The target is glucose-inhibited division protein B from an unclassified Veillonella.

Target sequence (possibly one domain of the protein): MGLHKVTTLHGRAEDISHDSAHREAYDLVTSRAVARLPVLLEWALPYVKQNGYMVALKGAAYEEEMAEASKALKILKGSIEQVKPVQLPTLDDKRAIIYIKKTGVTPKLYPRKPKDIKTKPLV

Starting nanobody, numbered sequentially along the chain: EVQLVESGGGLVQAGGSLRLSCAASGSTFIDIAMGWYRQAPGKQRVVVASILPIGVAFYSNSVKGRFTISRDNAKNTVYLQMNSLKPEDTAVYYCWLLSDDFRNYWGQGTQVTVSS

The predicted pose of the binder on its target:
Amino acid sequence: MGLHKVTTLHGRAEDISHDSAHREAYDLVTSRAVARLPVLLEWALPYVKQNGYMVALKGAAYEEEMAEASKALKILKGSIEQVKPVQLPTLDDKRAIIYIKKTGVTPKLYPRKPKDIKTKPLV
Amino acid sequence: EVQLVESGGGLVQAGGSLRLSCAASGSTFIDIAMGWYRQAPGKQRVVVASILPIGVAFYSNSVKGRFTISRDNAKNTVYLQMNSLKPEDTAVYYCWLLSDDFRNYWGQGTQVTVSS
């Protein structure tokens, strides 16, 4: 089973992942939200089953964002399994597809309230 | 733009097997996932199986142990081996691709009919 998460619902998404019908219920979660990787991780990993995957598409700063994500990954129980760099034929910008495996159960505190996620990201 | 071309559907007796194929083509694209959905008469389209470029596969509970999804990244082709088919597997099977801009692409569908 897979789920596509609409970025326009990110504030509501934090509430929904506390619902047992949705929490850790999905094999594959993708996110279109424009946010740094630690924030995306806190939004998405609570939806992912153990051994399921989160997929993030990141632009030129992806290496920096991965470095920022170490704390979030440990807290939220995720691990970067593979980074697939991509180059579009007509663009100079670096991009990558990041595959993050869910390695355990995310603590119930997470996701925090939307304000805390944005102002105090897990970095 | 991505085009998906399916093949392999047909009529089979219960307990039999079919193998579906789907080739993706088009100008430059990068997929995040590929897979198969199905739609039985009067029902919503639901996921059957999906697979990531890194080879990790997911299955709906109704097909686990009977169906196997695989892919050939060099050919941009995904396969669905369907064994131990049941009448309730009767549906139109759609190839699905999620691209790196998060667009969904669908094939035209191929009919699978399982007779008792």

All structures and binding effects described here are computed, and only experiments could confirm them.

The first design swaps leucine 98 to proline in the binder's CDR3 and is predicted to bind worse. Leu98 only grazes the target's Thr30, and with proline the nanobody cannot be placed reliably. Since there is little contact to lose, the cost may come from proline restricting the backbone at the base of the loop.

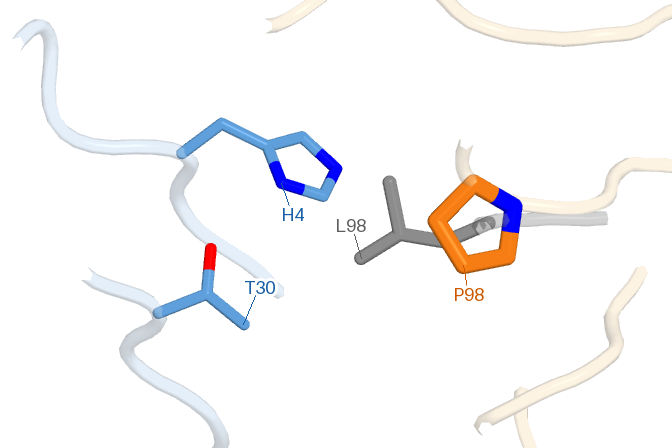
Leucine 98 to proline, overlaid on the earlier pose near target His4 and Thr30, with the old side chain gray, the new one orange and target residues blue. Throughout, dashed lines are the polar contacts of just the one model drawn; a bond that most other predictions lack is treated as absent in the text.

Changing leucine 98 to aspartate instead sends computed binding sharply down. Again the light touch on target Thr30 gives way to an uncertain pose. A charged group may be costly in a spot that suits a nonpolar one. The starting nanobody remains the current lead.

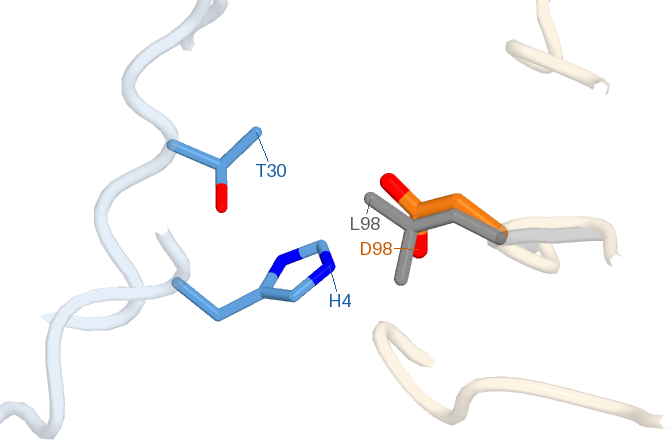
Leucine 98 to aspartate, overlaid on the earlier pose near target His4 and Thr30.

With aspartate 31 to phenylalanine, in CDR1, predicted binding is essentially unchanged. Both side chains merely brush the target's Ile97 and Tyr99. Extra hydrophobic bulk seems to earn nothing unless it packs against something, and the swap is not kept.

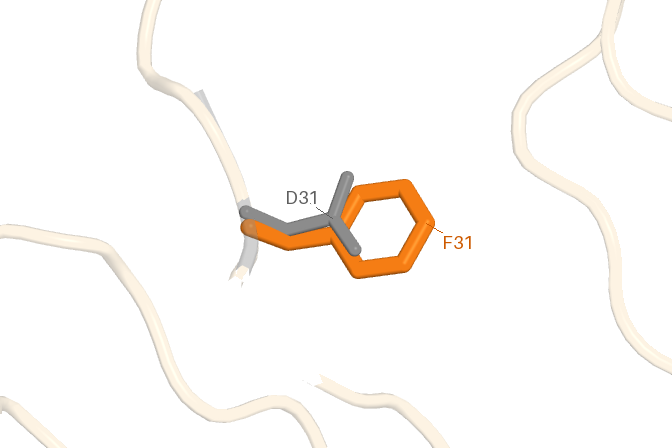
Aspartate 31 to phenylalanine, with no target residue near enough to draw.

In CDR2, swapping phenylalanine 58 to glycine makes the modelled interface deteriorate badly. The ring lies against the target's Asp27 and Tyr53, and without it no dependable pose emerges. Glycine removes that packing surface and also loosens the backbone, so either could contribute.

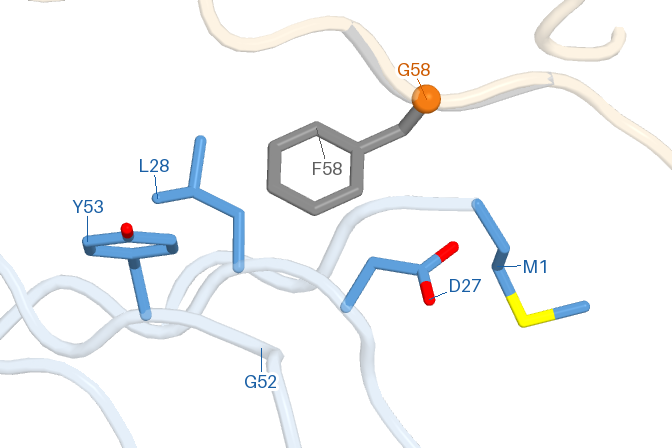
Phenylalanine 58 to glycine, overlaid on the earlier pose near target Asp27, Gly52 and Tyr53.

Phenylalanine 58 to valine is also expected to reduce affinity, though less severely. The pose is again uncertain. Valine retains some hydrophobic surface, but probably cannot reach across target Asp27 and Tyr53 as a flat ring does.

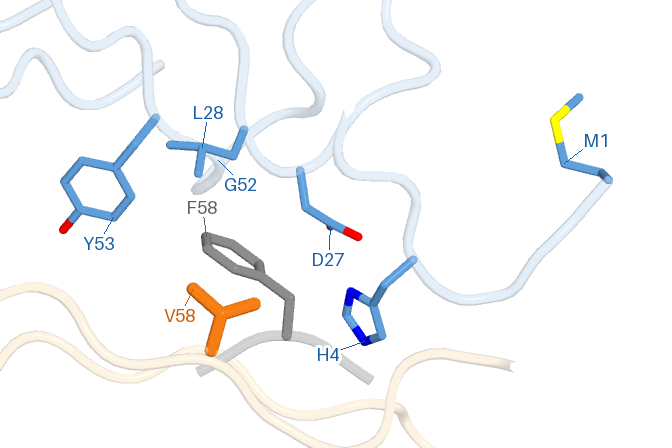
Phenylalanine 58 to valine, near target His4, Asp27 and Tyr53.

The next design swaps aspartate 100 to tryptophan in CDR3, and predicted binding is improved. Aspartate scarcely reaches the target's Leu57, whereas tryptophan settles against Leu57, Val86, Leu88 and Ile97. This aliphatic patch plausibly suits a broad indole ring better than a small carboxylate. Elsewhere, binder Ile32 gains packing with target Ile97 and Tyr99 and a backbone hydrogen bond to that tyrosine, while binder Ile54 loses its contact with it. This design becomes the current lead.

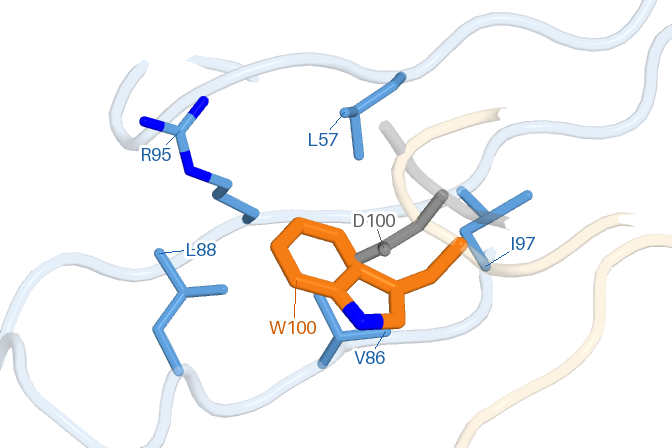
Aspartate 100 to tryptophan, among target Leu57, Val86, Leu88, Arg95 and Ile97.

When isoleucine 30 to glutamine is added in CDR1, computed binding goes up. Isoleucine rests on the target's Lys84 and Val86. Glutamine keeps the Val86 contact and hydrogen bonds to the backbone of target Pro85 and Gln87. An amide is a natural partner for exposed backbone, which may outweigh the losses: binder Trp100 leaves target Ile97, and binder Asp101 gives up a backbone hydrogen bond to target Arg32. The current lead now carries Gln30 and Trp100.

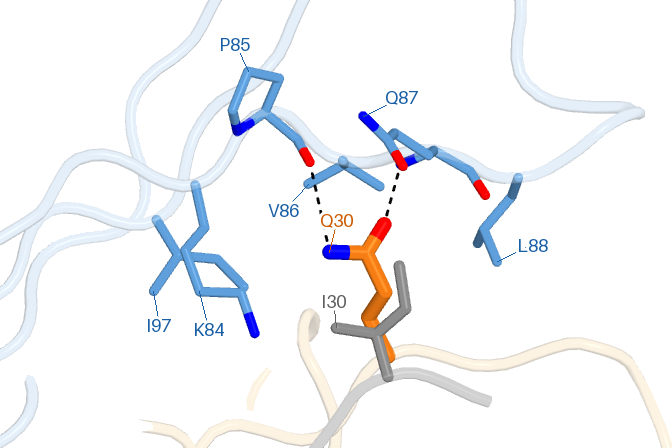
Isoleucine 30 to glutamine, beside target Lys84, Pro85, Val86 and Gln87.

A design with alanine 33 to leucine, also in CDR1, is predicted to bind worse. Alanine only skims the target's Leu28 and leucine packs against it, but binder Phe58 comes off target Tyr53. The larger side chain may gain its own contact by disturbing a more useful one.

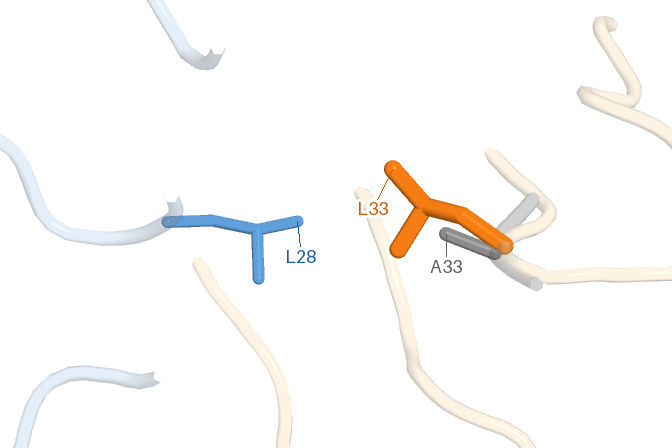
Alanine 33 to leucine, next to target Leu28.

Swapping tryptophan 100 to glutamate greatly reduces predicted binding. In the current lead, the indole nestles among target Leu57, Val86, Leu88, Leu91 and Arg95, while glutamate makes only glancing contact with Leu57, Val86 and Ile97. The nanobody shifts, and its Gln30 loses hold of target Pro85 and Val86. New contacts from binder Trp96 to target His4 and from binder Asp101 to target Arg32 do not compensate. The likely problem is a charge replacing a large ring on a mostly nonpolar patch.

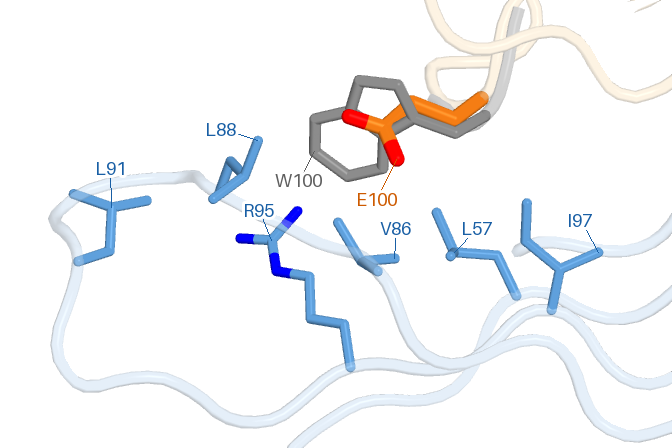
Tryptophan 100 to glutamate, among target Leu57, Val86, Leu88, Leu91 and Arg95.

After phenylalanine 102 to methionine, in CDR3, computed binding holds about level. Methionine still covers the target's Thr30, Ser31 and Arg32, though it lacks the ring's packing with Leu57, and binder Gln30 slips off target Val86. A flexible nonpolar chain appears to be an adequate substitute, but the current lead keeps Phe102.

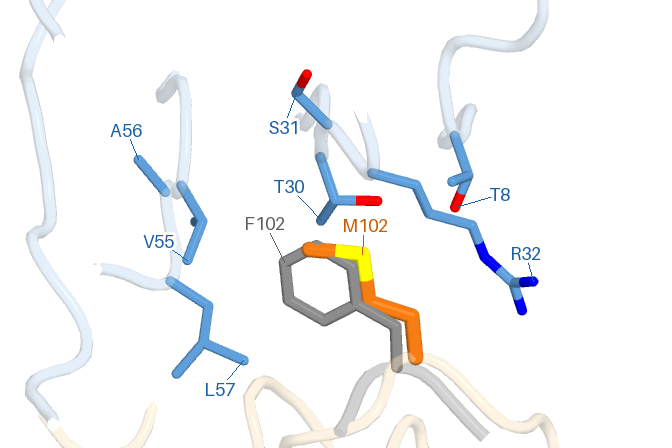
Phenylalanine 102 to methionine, near target Thr30, Ser31, Arg32 and Leu57.

Next door, aspartate 101 to serine is expected to reduce affinity. Aspartate lightly touches the target's Arg32 and Leu57, and serine only Arg32. Binder Gln30 also loses its hydrogen bond to target Pro85, and binder Trp100 its packing with target Arg95. A lost charge attraction to Arg32 is possible, but the contacts do not settle the cause.

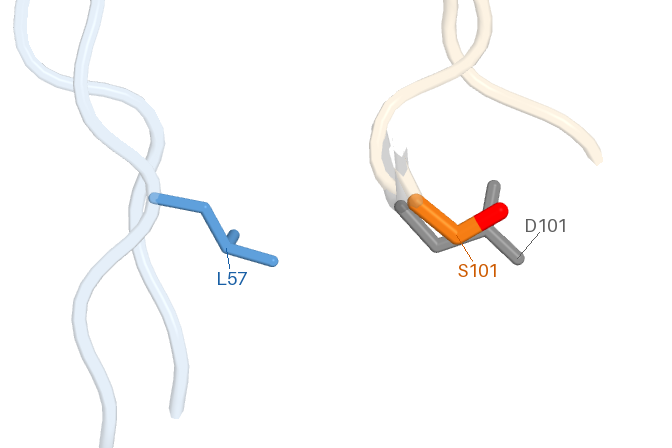
Aspartate 101 to serine, near target Leu57.

With alanine 33 to proline, the modelled interface deteriorates severely. Proline packs against target Leu28, which alanine hardly reaches, and binder Asp31, Leu98 and Phe102 pick up contacts too. However, binder Gln30 loses its hydrogen bonds and packing along target Pro85 to Gln87, suggesting that proline reshapes CDR1. As with leucine, closer contact with Leu28 comes with losses elsewhere, and Ala33 stays.

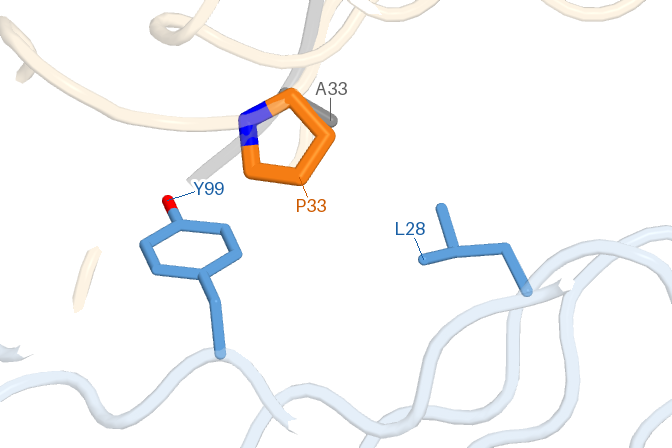
Alanine 33 to proline, near target Leu28 and Tyr99.

The design that changes phenylalanine 102 to tyrosine is predicted to bind worse. The ring still lies on target Thr30, Arg32 and Leu57, while packing with Ser31 gives way to hydrogen bonds to the backbone of Ser31 and Leu57. These contacts do not explain the decline. Since methionine is tolerated, perhaps stripping water from a hydroxyl here costs more than its bonds repay.

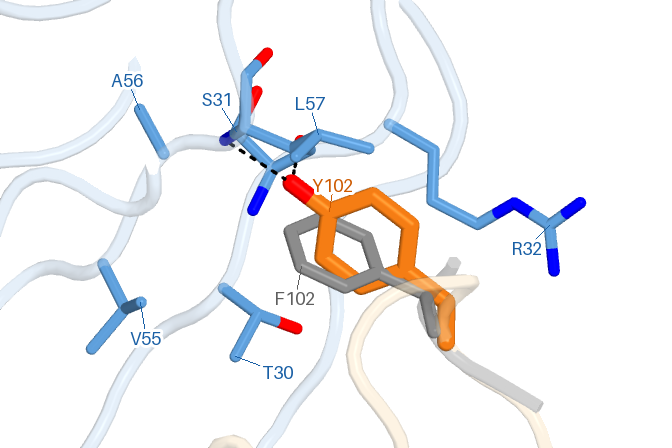
Phenylalanine 102 to tyrosine, near target Thr30, Ser31, Arg32 and Leu57.

Swapping tryptophan 100 to aspartate restores the starting residue, and computed binding goes down steeply. Snug packing becomes faint contact with target Leu57, Val86, Leu88 and Ile97. Binder Gln30 loses its hydrogen bonds to the target backbone, and binder Ile32 leaves target Ile97. Tryptophan may therefore both fill its own patch and help hold CDR1 in position.

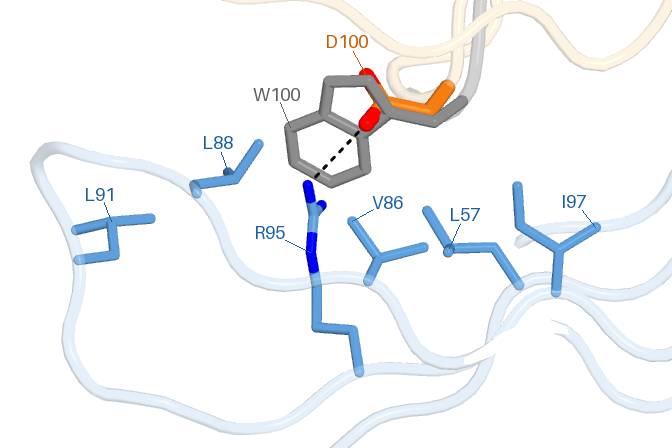
Tryptophan 100 to aspartate, among target Leu57, Val86, Leu88 and Ile97.

In CDR2, isoleucine 54 to phenylalanine is expected to enhance affinity. Isoleucine sits against the target's Tyr53 and Gln82, and phenylalanine keeps these while reaching Tyr99. Its longer, aromatic side chain probably spans the tyrosines better. The gain comes even though binder Gln30 loses its bond to target Pro85 and binder Trp100 its packing with target Arg95, so neither contact looks essential. Phe54 joins Gln30 and Trp100 in the current lead.

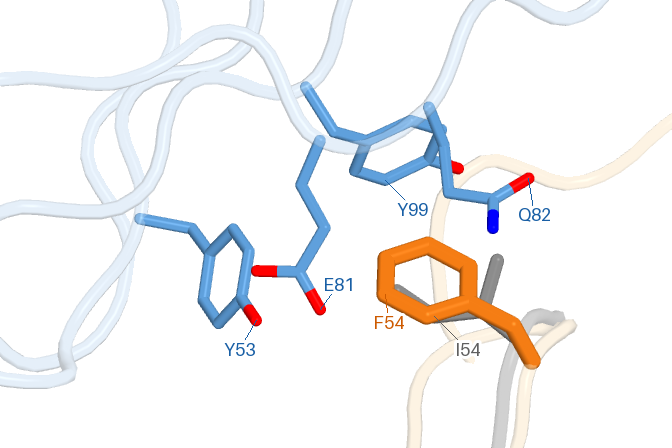
Isoleucine 54 to phenylalanine, near target Tyr53, Glu81, Gln82 and Tyr99.

Threonine 28 to asparagine, in CDR1, leaves predicted binding about the same. Threonine has no consistent partner, and asparagine just grazes target Leu88, Pro89 and Thr90. Binder Gln30 regains its bond to target Pro85 but loses Val86, binder Trp100 gains target Leu91, and binder Asp31 loses a backbone bond to target Lys84. These trades may cancel, and the swap is dropped.

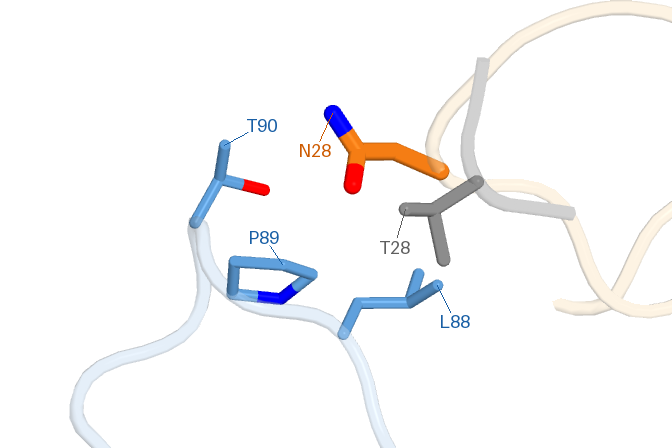
Threonine 28 to asparagine, near target Leu88, Pro89 and Thr90.

With asparagine 104 to aspartate, in CDR3, the modelled interface is about as good as before. Neither residue engages the target steadily, which probably explains why the added charge matters little. Binder Gln30 and Asp31 change contacts as in the previous design, and the current lead stands.

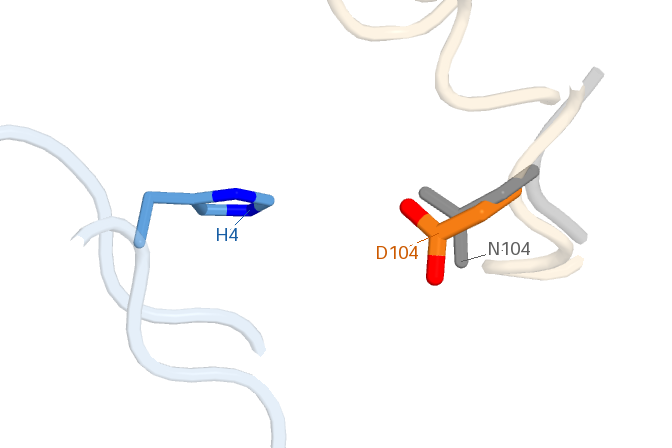
Asparagine 104 to aspartate, near target His4.

The best design overall combines isoleucine 30 to glutamine, isoleucine 54 to phenylalanine and aspartate 100 to tryptophan. It is predicted to bind far better than the starting nanobody, and its interface is modelled with confidence.

Final sequence: EVQLVESGGGLVQAGGSLRLSCAASGSTFQDIAMGWYRQAPGKQRVVVASILPFGVAFYSNSVKGRFTISRDNAKNTVYLQMNSLKPEDTAVYYCWLLSWDFRNYWGQGTQVTVSS

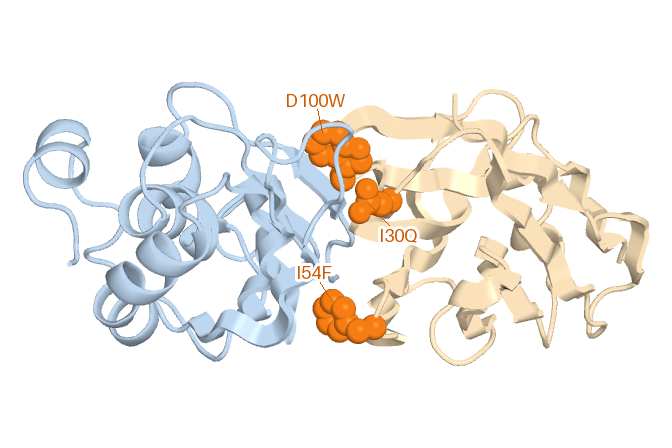
The final complex, with the target pale blue, the binder pale orange and the side chains that differ from the start as orange spheres.

Against this target, the predictions favor broad hydrophobic packing supported by hydrogen bonds involving backbone. In CDR3, they favor tryptophan at 100 over target Leu57, Val86 and Leu88, and a nonpolar phenylalanine or methionine at 102 against target Thr30 to Arg32. In CDR2, they favor aromatic rings at 54 and 58 around target Tyr53, with Phe54 also reaching target Tyr99. In CDR1, glutamine at 30 suits the target's Val86 and the backbone of Gln87. Binder Ile32, Leu52, Pro53 and Val56 add nonpolar packing on the target's strands, and binder Val47, Tyr59 to Asn61 and Trp96 meet its N-terminal segment, although no swap tests these positions.

The predictions argue against acidic residues at binder positions 98 and 100, proline at 33 or 98, extra bulk at 33, a smaller side chain at 58, serine at 101 and tyrosine at 102. They are indifferent to the swaps tried at 28, 31 and 104, where the side chains have little or no contact with the target.